How does a binder grip a surface where acidic side chains crowd around exposed leucines? It has to cover the hydrophobic patches while leaving the charged groups either water or a polar partner. That is the problem at a largely helical site on the SUF system NifU family Fe-S cluster assembly protein from Candidatus Woesearchaeota. The structures and outcomes described here are plausible computed predictions, unverified by experiment.

The target sequence is: MDELYREVLLDHYKNPHNKGIILKPNIHKEDSNPLCGDMVEIFIRLKGEKIENITFEGKGCVISQTSASILTDELKGKTLKDVQNMTREDLLDLIGLQLTPTRVKCAMLPLSAIKKGIIDYEAKK

The starting binder is a nanobody: QVQLVESGGGLVQAGGSLRLSCTASGRTISTYAIAWFRQAPGKEREFLATVTASGIFTYYMDSVKGRFTISRDKGKNTVYLQMDSLKPEDTAVYYCTARQSSYPSTVYWGQGTQVTVSS

In silico complex, binder last:
């Protein structure tokens, strides 16, 4: 029942966790979803292979913003490998809502941006 | 059909610890995300924490973050809620729930286990 996780959504929407920028980040990636007009910008500072800090900026629907807020909370302290192995199902489990296919795309935008940013970073090493 | 069973509740003094368990009878919950809720007398049900089906990722509400730890055993069939630094306001009936993220899905509820924290 979507009602069970509504309080989580409202908390992250009203009070986004980790919204902002990081100066001189190790990873910086912007991405957008042309279907709904959502856009996200991801900033990551690394310590070794671990995410020391991660923030986001962006605009869009409640679902994409909430997804970014929850995701940036959970990914602090994770390795880049952990993040690359994070599945769509893992993210949807954390959000806890039953989403239509269109809304799943909104929810996935931040994780997709993070993964693309990691790929770019690894290619430059 | 998933029938969830919570265990590990009881009476504990403030500052103490309890570990709750959530399992399913007759079927595994290894492919389900598991969440813990609680309901104190006269209050609405409150979401506390969730762990993904993979067992790798978790989420906590601020009210319990740092005091409660949700985890999943290696077989992913048992989920635990380790509750440390318990306070009288943690007194409630604690429920586990199971959900798959696929659409549509059913949310399964346990019958609950009582936790009472004395001052």
């Amino acid at each position: 029942m979507d009602e069970l996780y509504r309080e989580v959504l409202l908390d992250h929407y009203k009070n986004p966790h980790n919204k902002g920028i990081i100066l001189k980040p190790n990873i910086h990636k912007e991405d957008s979803n042309p279907l709904c007009g959502d856009m996200v910008e991801i900033f990551i500072r690394l310590k070794g292979e671990k995410i020391e800090n991660i923030t986001f900026e962006g605009k869009g629907c409640v679902i994409s913003q909430t997804s970014a807020s929850i995701l940036t909370d959970e990914l602090k302290g994770k390795t880049l490998k952990d993040v690359q192995n994070m599945t769509r199902e893992d993210l949807l489990d954390l959000i806890g809502l039953q989403l239509t296919p269109t809304r799943v795309k909104c929810a996935m935008l931040p994780l997709s941006a993070i993964k693309k940013g990691i790929i770019d970073y690894e290619a430059k090493k | 059909q998933v029938q969830l069973v919570e265990s590990g509740g009881g009476l504990v003094q403030a500052g103490g610890s309890l570990r709750l368990s959530c399992t399913a009878s007759g079927r595994t919950i290894s492919t389900y995300a598991i969440a813990w809720f609680r309901q104190a007398p006269g209050k609405e049900r409150e979401f506390l924490a969730t762990v993904t089906a993979s067992g790798i990722f978790t989420y906590y509400m601020d009210s319990v973050k740092g005091r409660f730890t949700i985890s999943r055993d290696k077989g992913k069939n048992t989920v635990y809620l380790q509750m440390d630094s318990l306070k009288p306001e943690d007194t409630a009936v604690y429920y586990c729930t199971a959900r798959q993220s696929s659409y549509p899905s059913t949310v399964y509820w346990g019958q609950g286990t009582q936790v009472t924290v004395s001052s």

Residues are numbered sequentially along each chain, not by an antibody scheme. At the start, the nanobody meets the target through its framework and its three variable loops, CDR1 to CDR3.

Is binding to the target predicted to be worse or better with F57L? Far worse, so the starting design stays. The binder's Phe57, in CDR2, lies against the target's Glu74, Lys78, Met86, Asp90 and Leu94. With leucine there, the nanobody cannot be placed reliably. The broad aromatic ring probably fills this patch in a way that a smaller, branched side chain cannot.

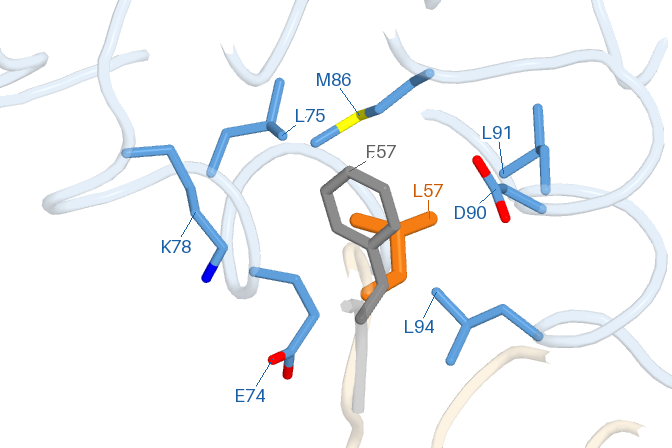
F57L is shown with the old side chain in gray, the new in orange and target residues, including Glu74, Met86 and Leu94, in blue. Each close-up shows one of several predicted models, with close polar atoms joined by dashes; the description keeps to bonds found in a majority of the models.

Is I56R likely to make the binder stickier toward the target? Yes, likely stickier, and this design becomes the current lead. Ile56 in CDR2 only grazes the target's Glu74 and Lys78, whereas arginine forms a salt bridge with Asp90 and a hydrogen bond to the Asn85 backbone. New bonds need not be the cause, though: removing a poorly buried hydrophobic group from polar surroundings may be enough.

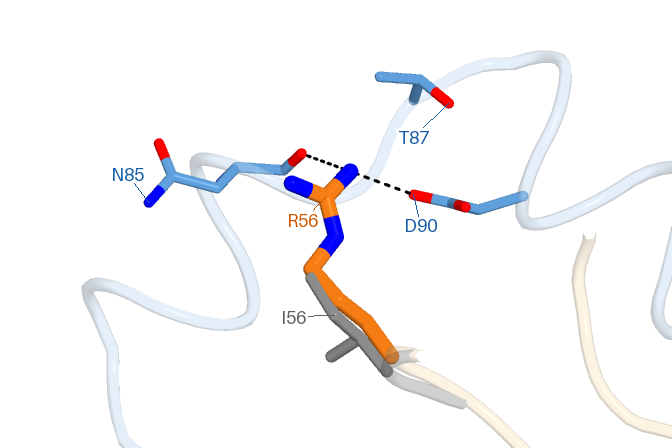
I56R is shown with the target's Asn85, Thr87 and Asp90.

Does R99I leave the binder's predicted affinity intact? No, it drops sharply, and the change is discarded. Arg99 in CDR3 rests against the target's Tyr5 and Gly96, while the isoleucine design has no dependable bound arrangement. A long, flexible, positive side chain plausibly suits this acidic target better than a stiff hydrophobic one here.

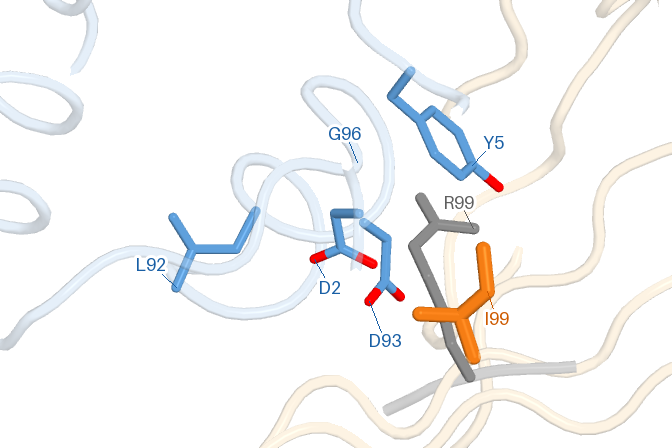
R99I is overlaid on the earlier design's pose, near the target's Asp2, Tyr5 and Gly96.

Is the nanobody expected to bind worse after Y59S than the current lead does? No, it is predicted to bind better, and it takes the lead. Tyr59 in CDR2 contacts the target's Val8, His12 and Ile70 and hydrogen-bonds to His12. Serine merely brushes Ile70 and Leu94, and the binder's Arg99 leaves the target's Tyr5. These losses do not explain the gain, although a smaller residue may let the rest of the interface settle.

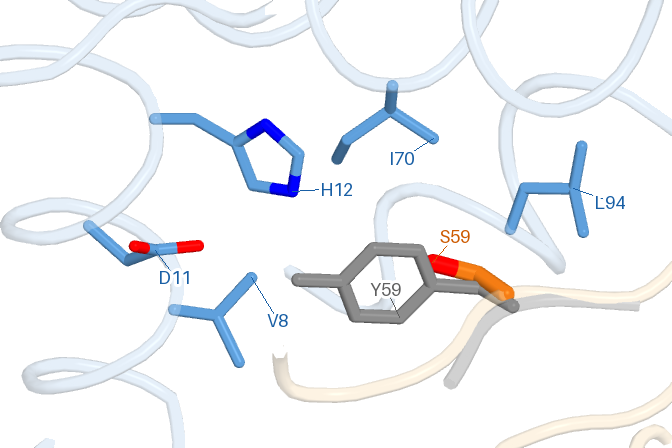
Y59S appears with the target's Val8, His12, Ile70 and Leu94.

Is the Y103D design predicted to be a poorer binder than the current lead? No, an equivalent one, and the lead stands. Tyr103 in CDR3 lies on the target's Gln98 and Leu99. Aspartate makes no lasting contact, the binder's Ser101 loses the target's Leu92, and the binder's Asp62 nears the like-charged target Asp73. The ring's contacts seem dispensable.

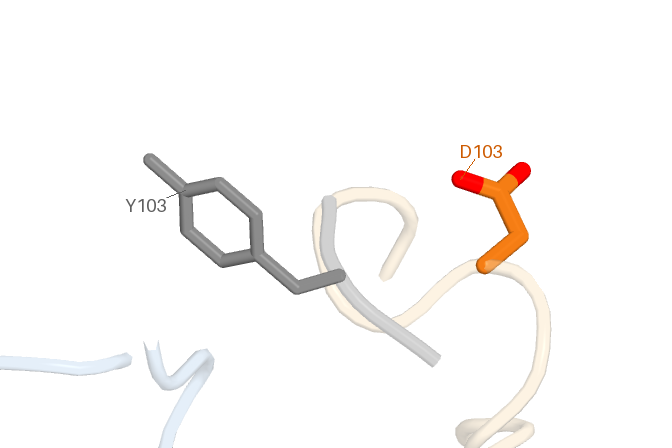
Y103D is shown with the old binder laid onto the new pose.

Does the R99K design show enhanced computed affinity over the current lead? No, comparable, so arginine stays. In the lead, this CDR3 arginine sits against the target's Gly96. Lysine hydrogen-bonds to that residue's backbone and forms a salt bridge with the target's Asp2. Set beside isoleucine, this suggests that reach and positive charge matter more than the exact end group.

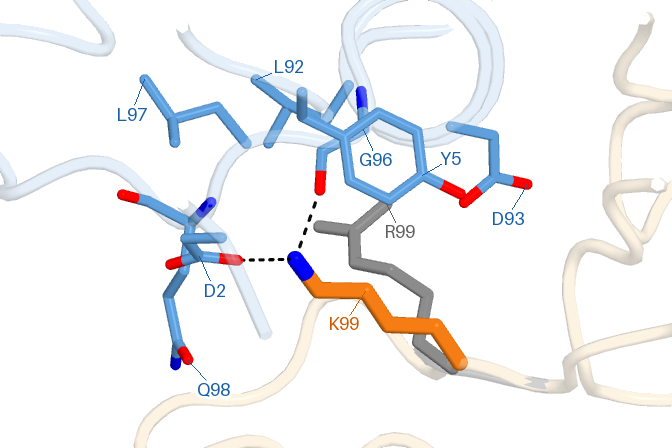
R99K is shown among the target's Asp2, Tyr5, Gly96 and Gln98.

Is modelled binding worse or better with T58H? Neither; it is about unchanged, and threonine is kept. Both versions of this CDR2 residue hydrogen-bond to the target's Glu74 through their own backbone, which may be why the swap matters little. The binder's Ser101 again loses the target's Leu92 without evident cost.

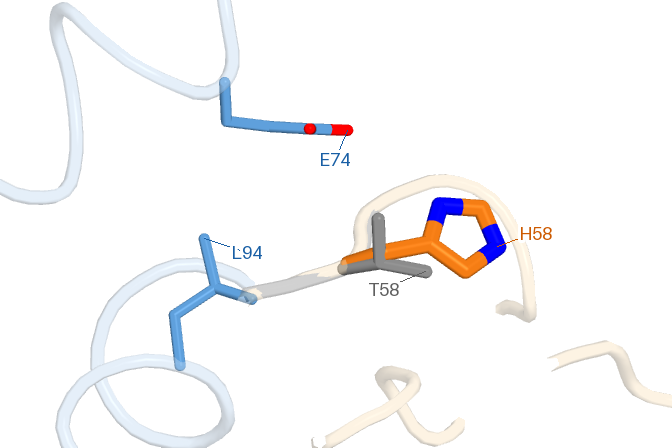
T58H appears beside the target's Glu74 and Leu94.

Is V107G likely to make the binder stickier? Yes, likely stickier, and the change joins I56R and Y59S in the current lead. Val107 in CDR3 initially touches the target's Leu4 but by now has no stable contact, and glycine only skims the target's Met1. The binder's Arg99 shifts its packing from Gly96 to Met1, its Thr58 adds a hydrogen bond to the target's Glu74, and its Asp62 moves near the target's Asp73, a possible repulsion. The benefit is probably indirect, with glycine letting the loop adjust.

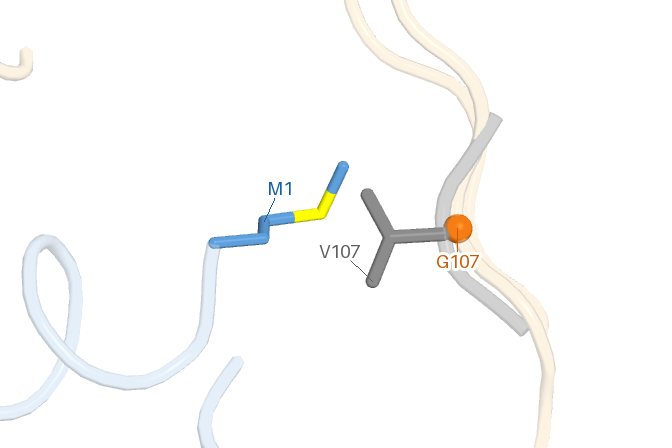
V107G is shown next to the target's Met1.

Does F57Q leave predicted affinity intact? No, it falls steeply, and phenylalanine stays. The CDR2 ring covers the target's Met86 and Leu94 and their charged neighbours, while the glutamine design finds no convincing placement. A polar amide appears to be a poor substitute on this patch, despite its charged rim.

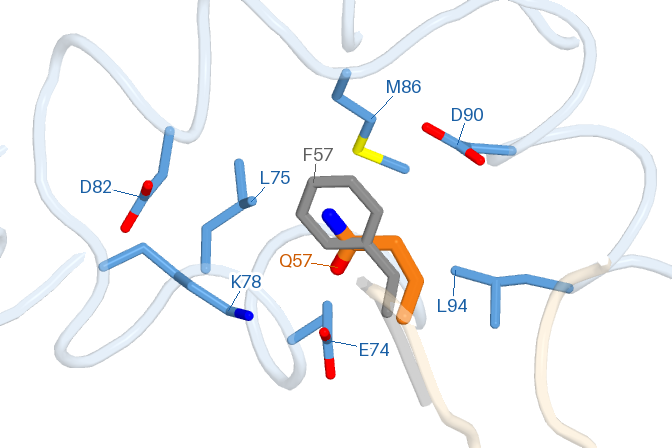
F57Q appears among the target's Glu74, Lys78, Met86 and Leu94.

Is the nanobody expected to bind worse after F57L, this time made in the current lead? Yes, far worse, and the change is dropped. Leucine now reaches the target's Glu74, Met86, Asp90 and Leu94, as the ring does, but misses Lys78. The binder's Arg56 leans onto the target's Asp90 and gives up its bond to Asn85, while the binder's Arg99 and Gln100 lose the target's Gln98. Touching much the same residues apparently does not reproduce the ring's fit.

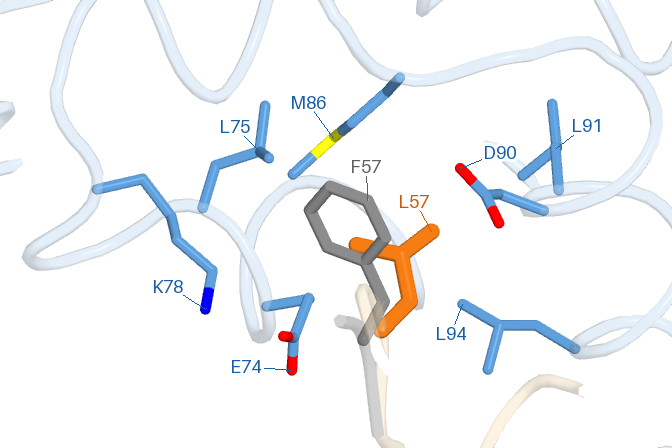
F57L is shown with the target's Glu74, Lys78, Met86, Asp90 and Leu94.

Is the A35G design predicted to be a poorer binder than the current lead? Yes, poorer, so alanine remains. Either residue at this CDR1 position makes only glancing contact with the target's Tyr5, though the binder's Gln100 loses its backbone hydrogen bond to the target's Gln98. The local contacts explain little; the methyl group may help support the nanobody's binding face.

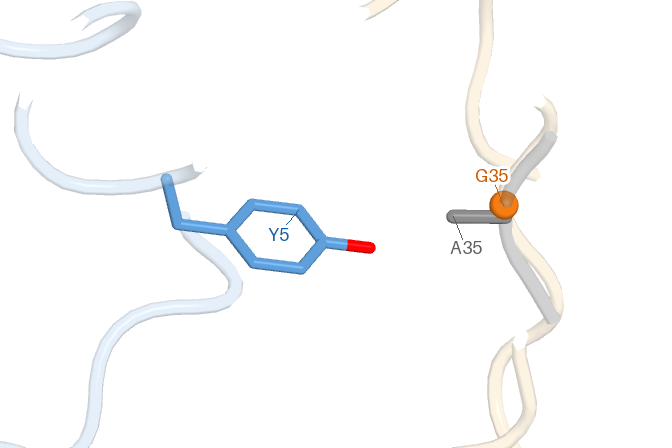
A35G is shown beside the target's Tyr5.

Does the R56Q design show enhanced predicted affinity over the current lead? No, comparable, and arginine is retained. Glutamine keeps this CDR2 position's backbone hydrogen bond to the target's Lys78 but forfeits the Asp90 salt bridge and the Asn85 bond. The binder's Gln100 also loses its bond to the target's Gln98. Arginine's polar contacts may be worth little, as is common where water competes for them.

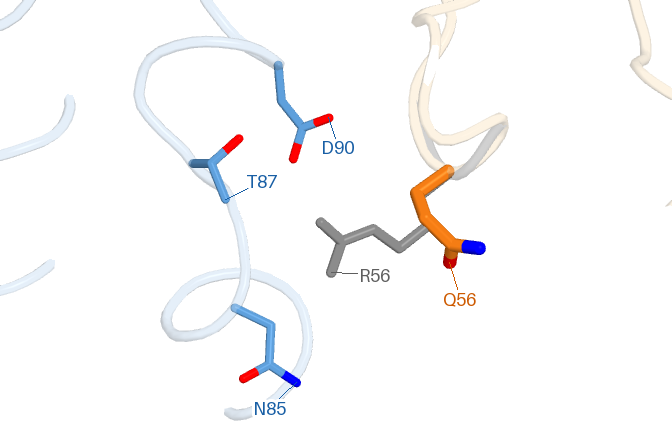
R56Q appears with the target's Asn85, Thr87 and Asp90.

Is binding computed to be worse or better with S101G? Worse, and the lead keeps serine. Ser101 in CDR3 nestles against the target's Leu92, whereas glycine hardly reaches Asp93. The binder's Arg99 trades the target's Met1 and Gln98 for Tyr5 and Gly96, and the binder's Gln100 loses its bond to Gln98. Other designs shed the Leu92 or Gln98 contacts harmlessly, so a broader loosening of the loop may be responsible.

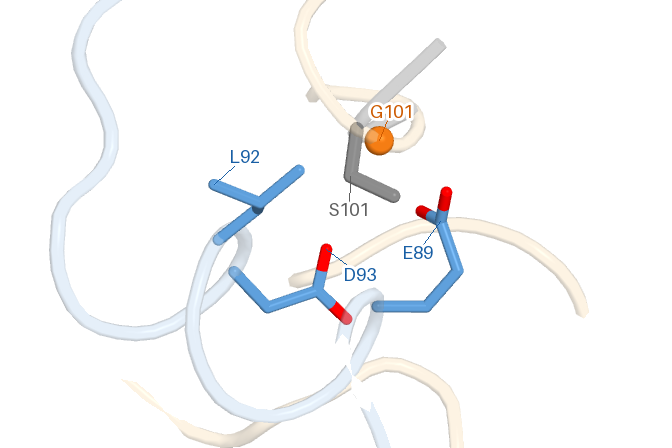
S101G is shown near the target's Glu89, Leu92 and Asp93.

Is R56G likely to make the binder stickier? No, likely unchanged, and the lead holds. The backbone bond to the target's Lys78 survives, while the links to Asn85 and Asp90 vanish and the binder's Arg99 and Gln100 release the target's Gln98. Since even glycine matches arginine, the earlier gain at this CDR2 position probably owes more to removing isoleucine than to adding a charge.

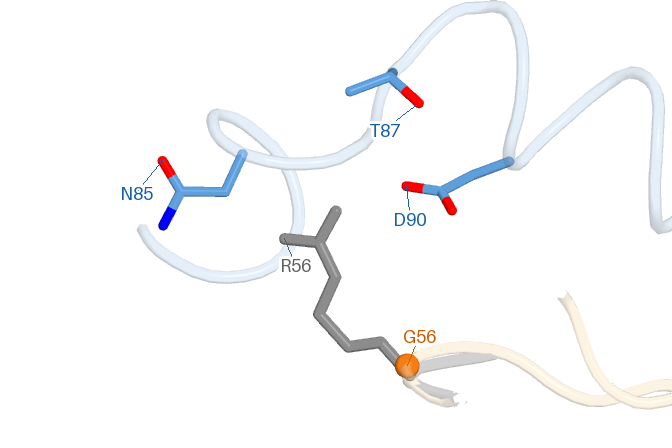
R56G is shown beside the target's Asn85, Thr87 and Asp90.

Does S30D leave the binder's modelled affinity intact? Yes, it is intact, though the change is not adopted. Neither serine nor aspartate at this CDR1 position contacts the target consistently, which presumably lets an extra negative charge pass without penalty.

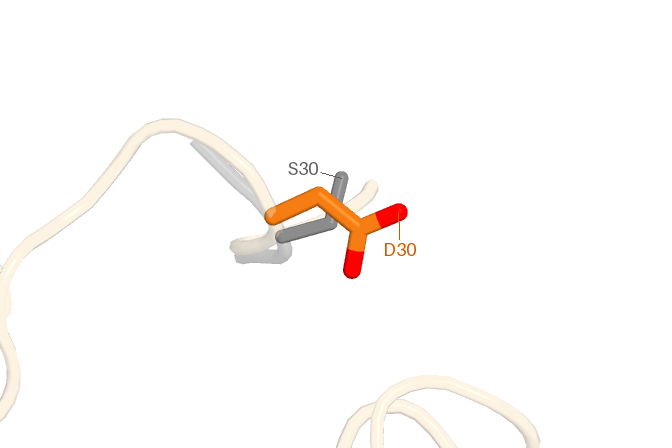
S30D is shown in close-up on the binder.

The best design overall carries I56R, Y59S and V107G, and is predicted to bind far better than the start, with a confidently modelled interface.

Its sequence is: QVQLVESGGGLVQAGGSLRLSCTASGRTISTYAIAWFRQAPGKEREFLATVTASGRFTSYMDSVKGRFTISRDKGKNTVYLQMDSLKPEDTAVYYCTARQSSYPSTGYWGQGTQVTVSS

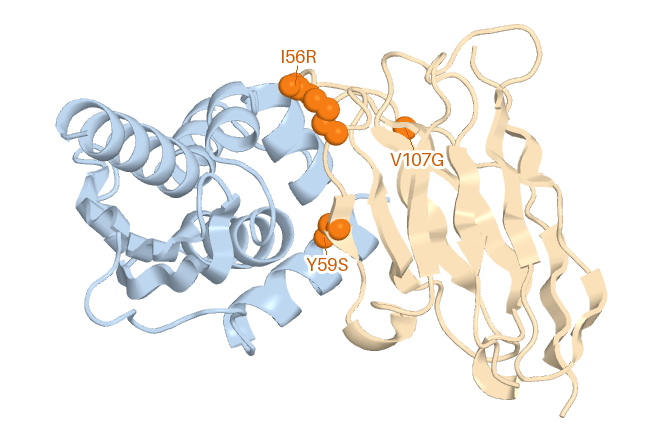
The whole final complex shows the target in pale blue, the binder in pale orange and the side chains that differ from the start as orange spheres.

For this target, the predictions most strongly favor two binder side chains: a phenylalanine ring at position 57, over the target's Met86 and Leu94, and a long, positive arginine or lysine at 99, reaching the target's Asp2 and Gly96 backbone. Around them, CDR2 hydrogen-bonds to the target's Glu74, Asp90 and Asp93, while the framework's Phe37, Phe47 and Trp109 cover the target's Leu4, Tyr5 and Val8, though no change isolates these contributions.

The predictions also favor serine over tyrosine at binder position 59, glycine over valine at 107, and a polar residue or glycine over isoleucine at 56. Positions 30, 58 and 103 tolerate the changes tried. What the predictions disfavor is leucine or glutamine at 57, isoleucine at 99, and glycine at 35 or 101, where even a small side chain may help hold the binding surface in shape.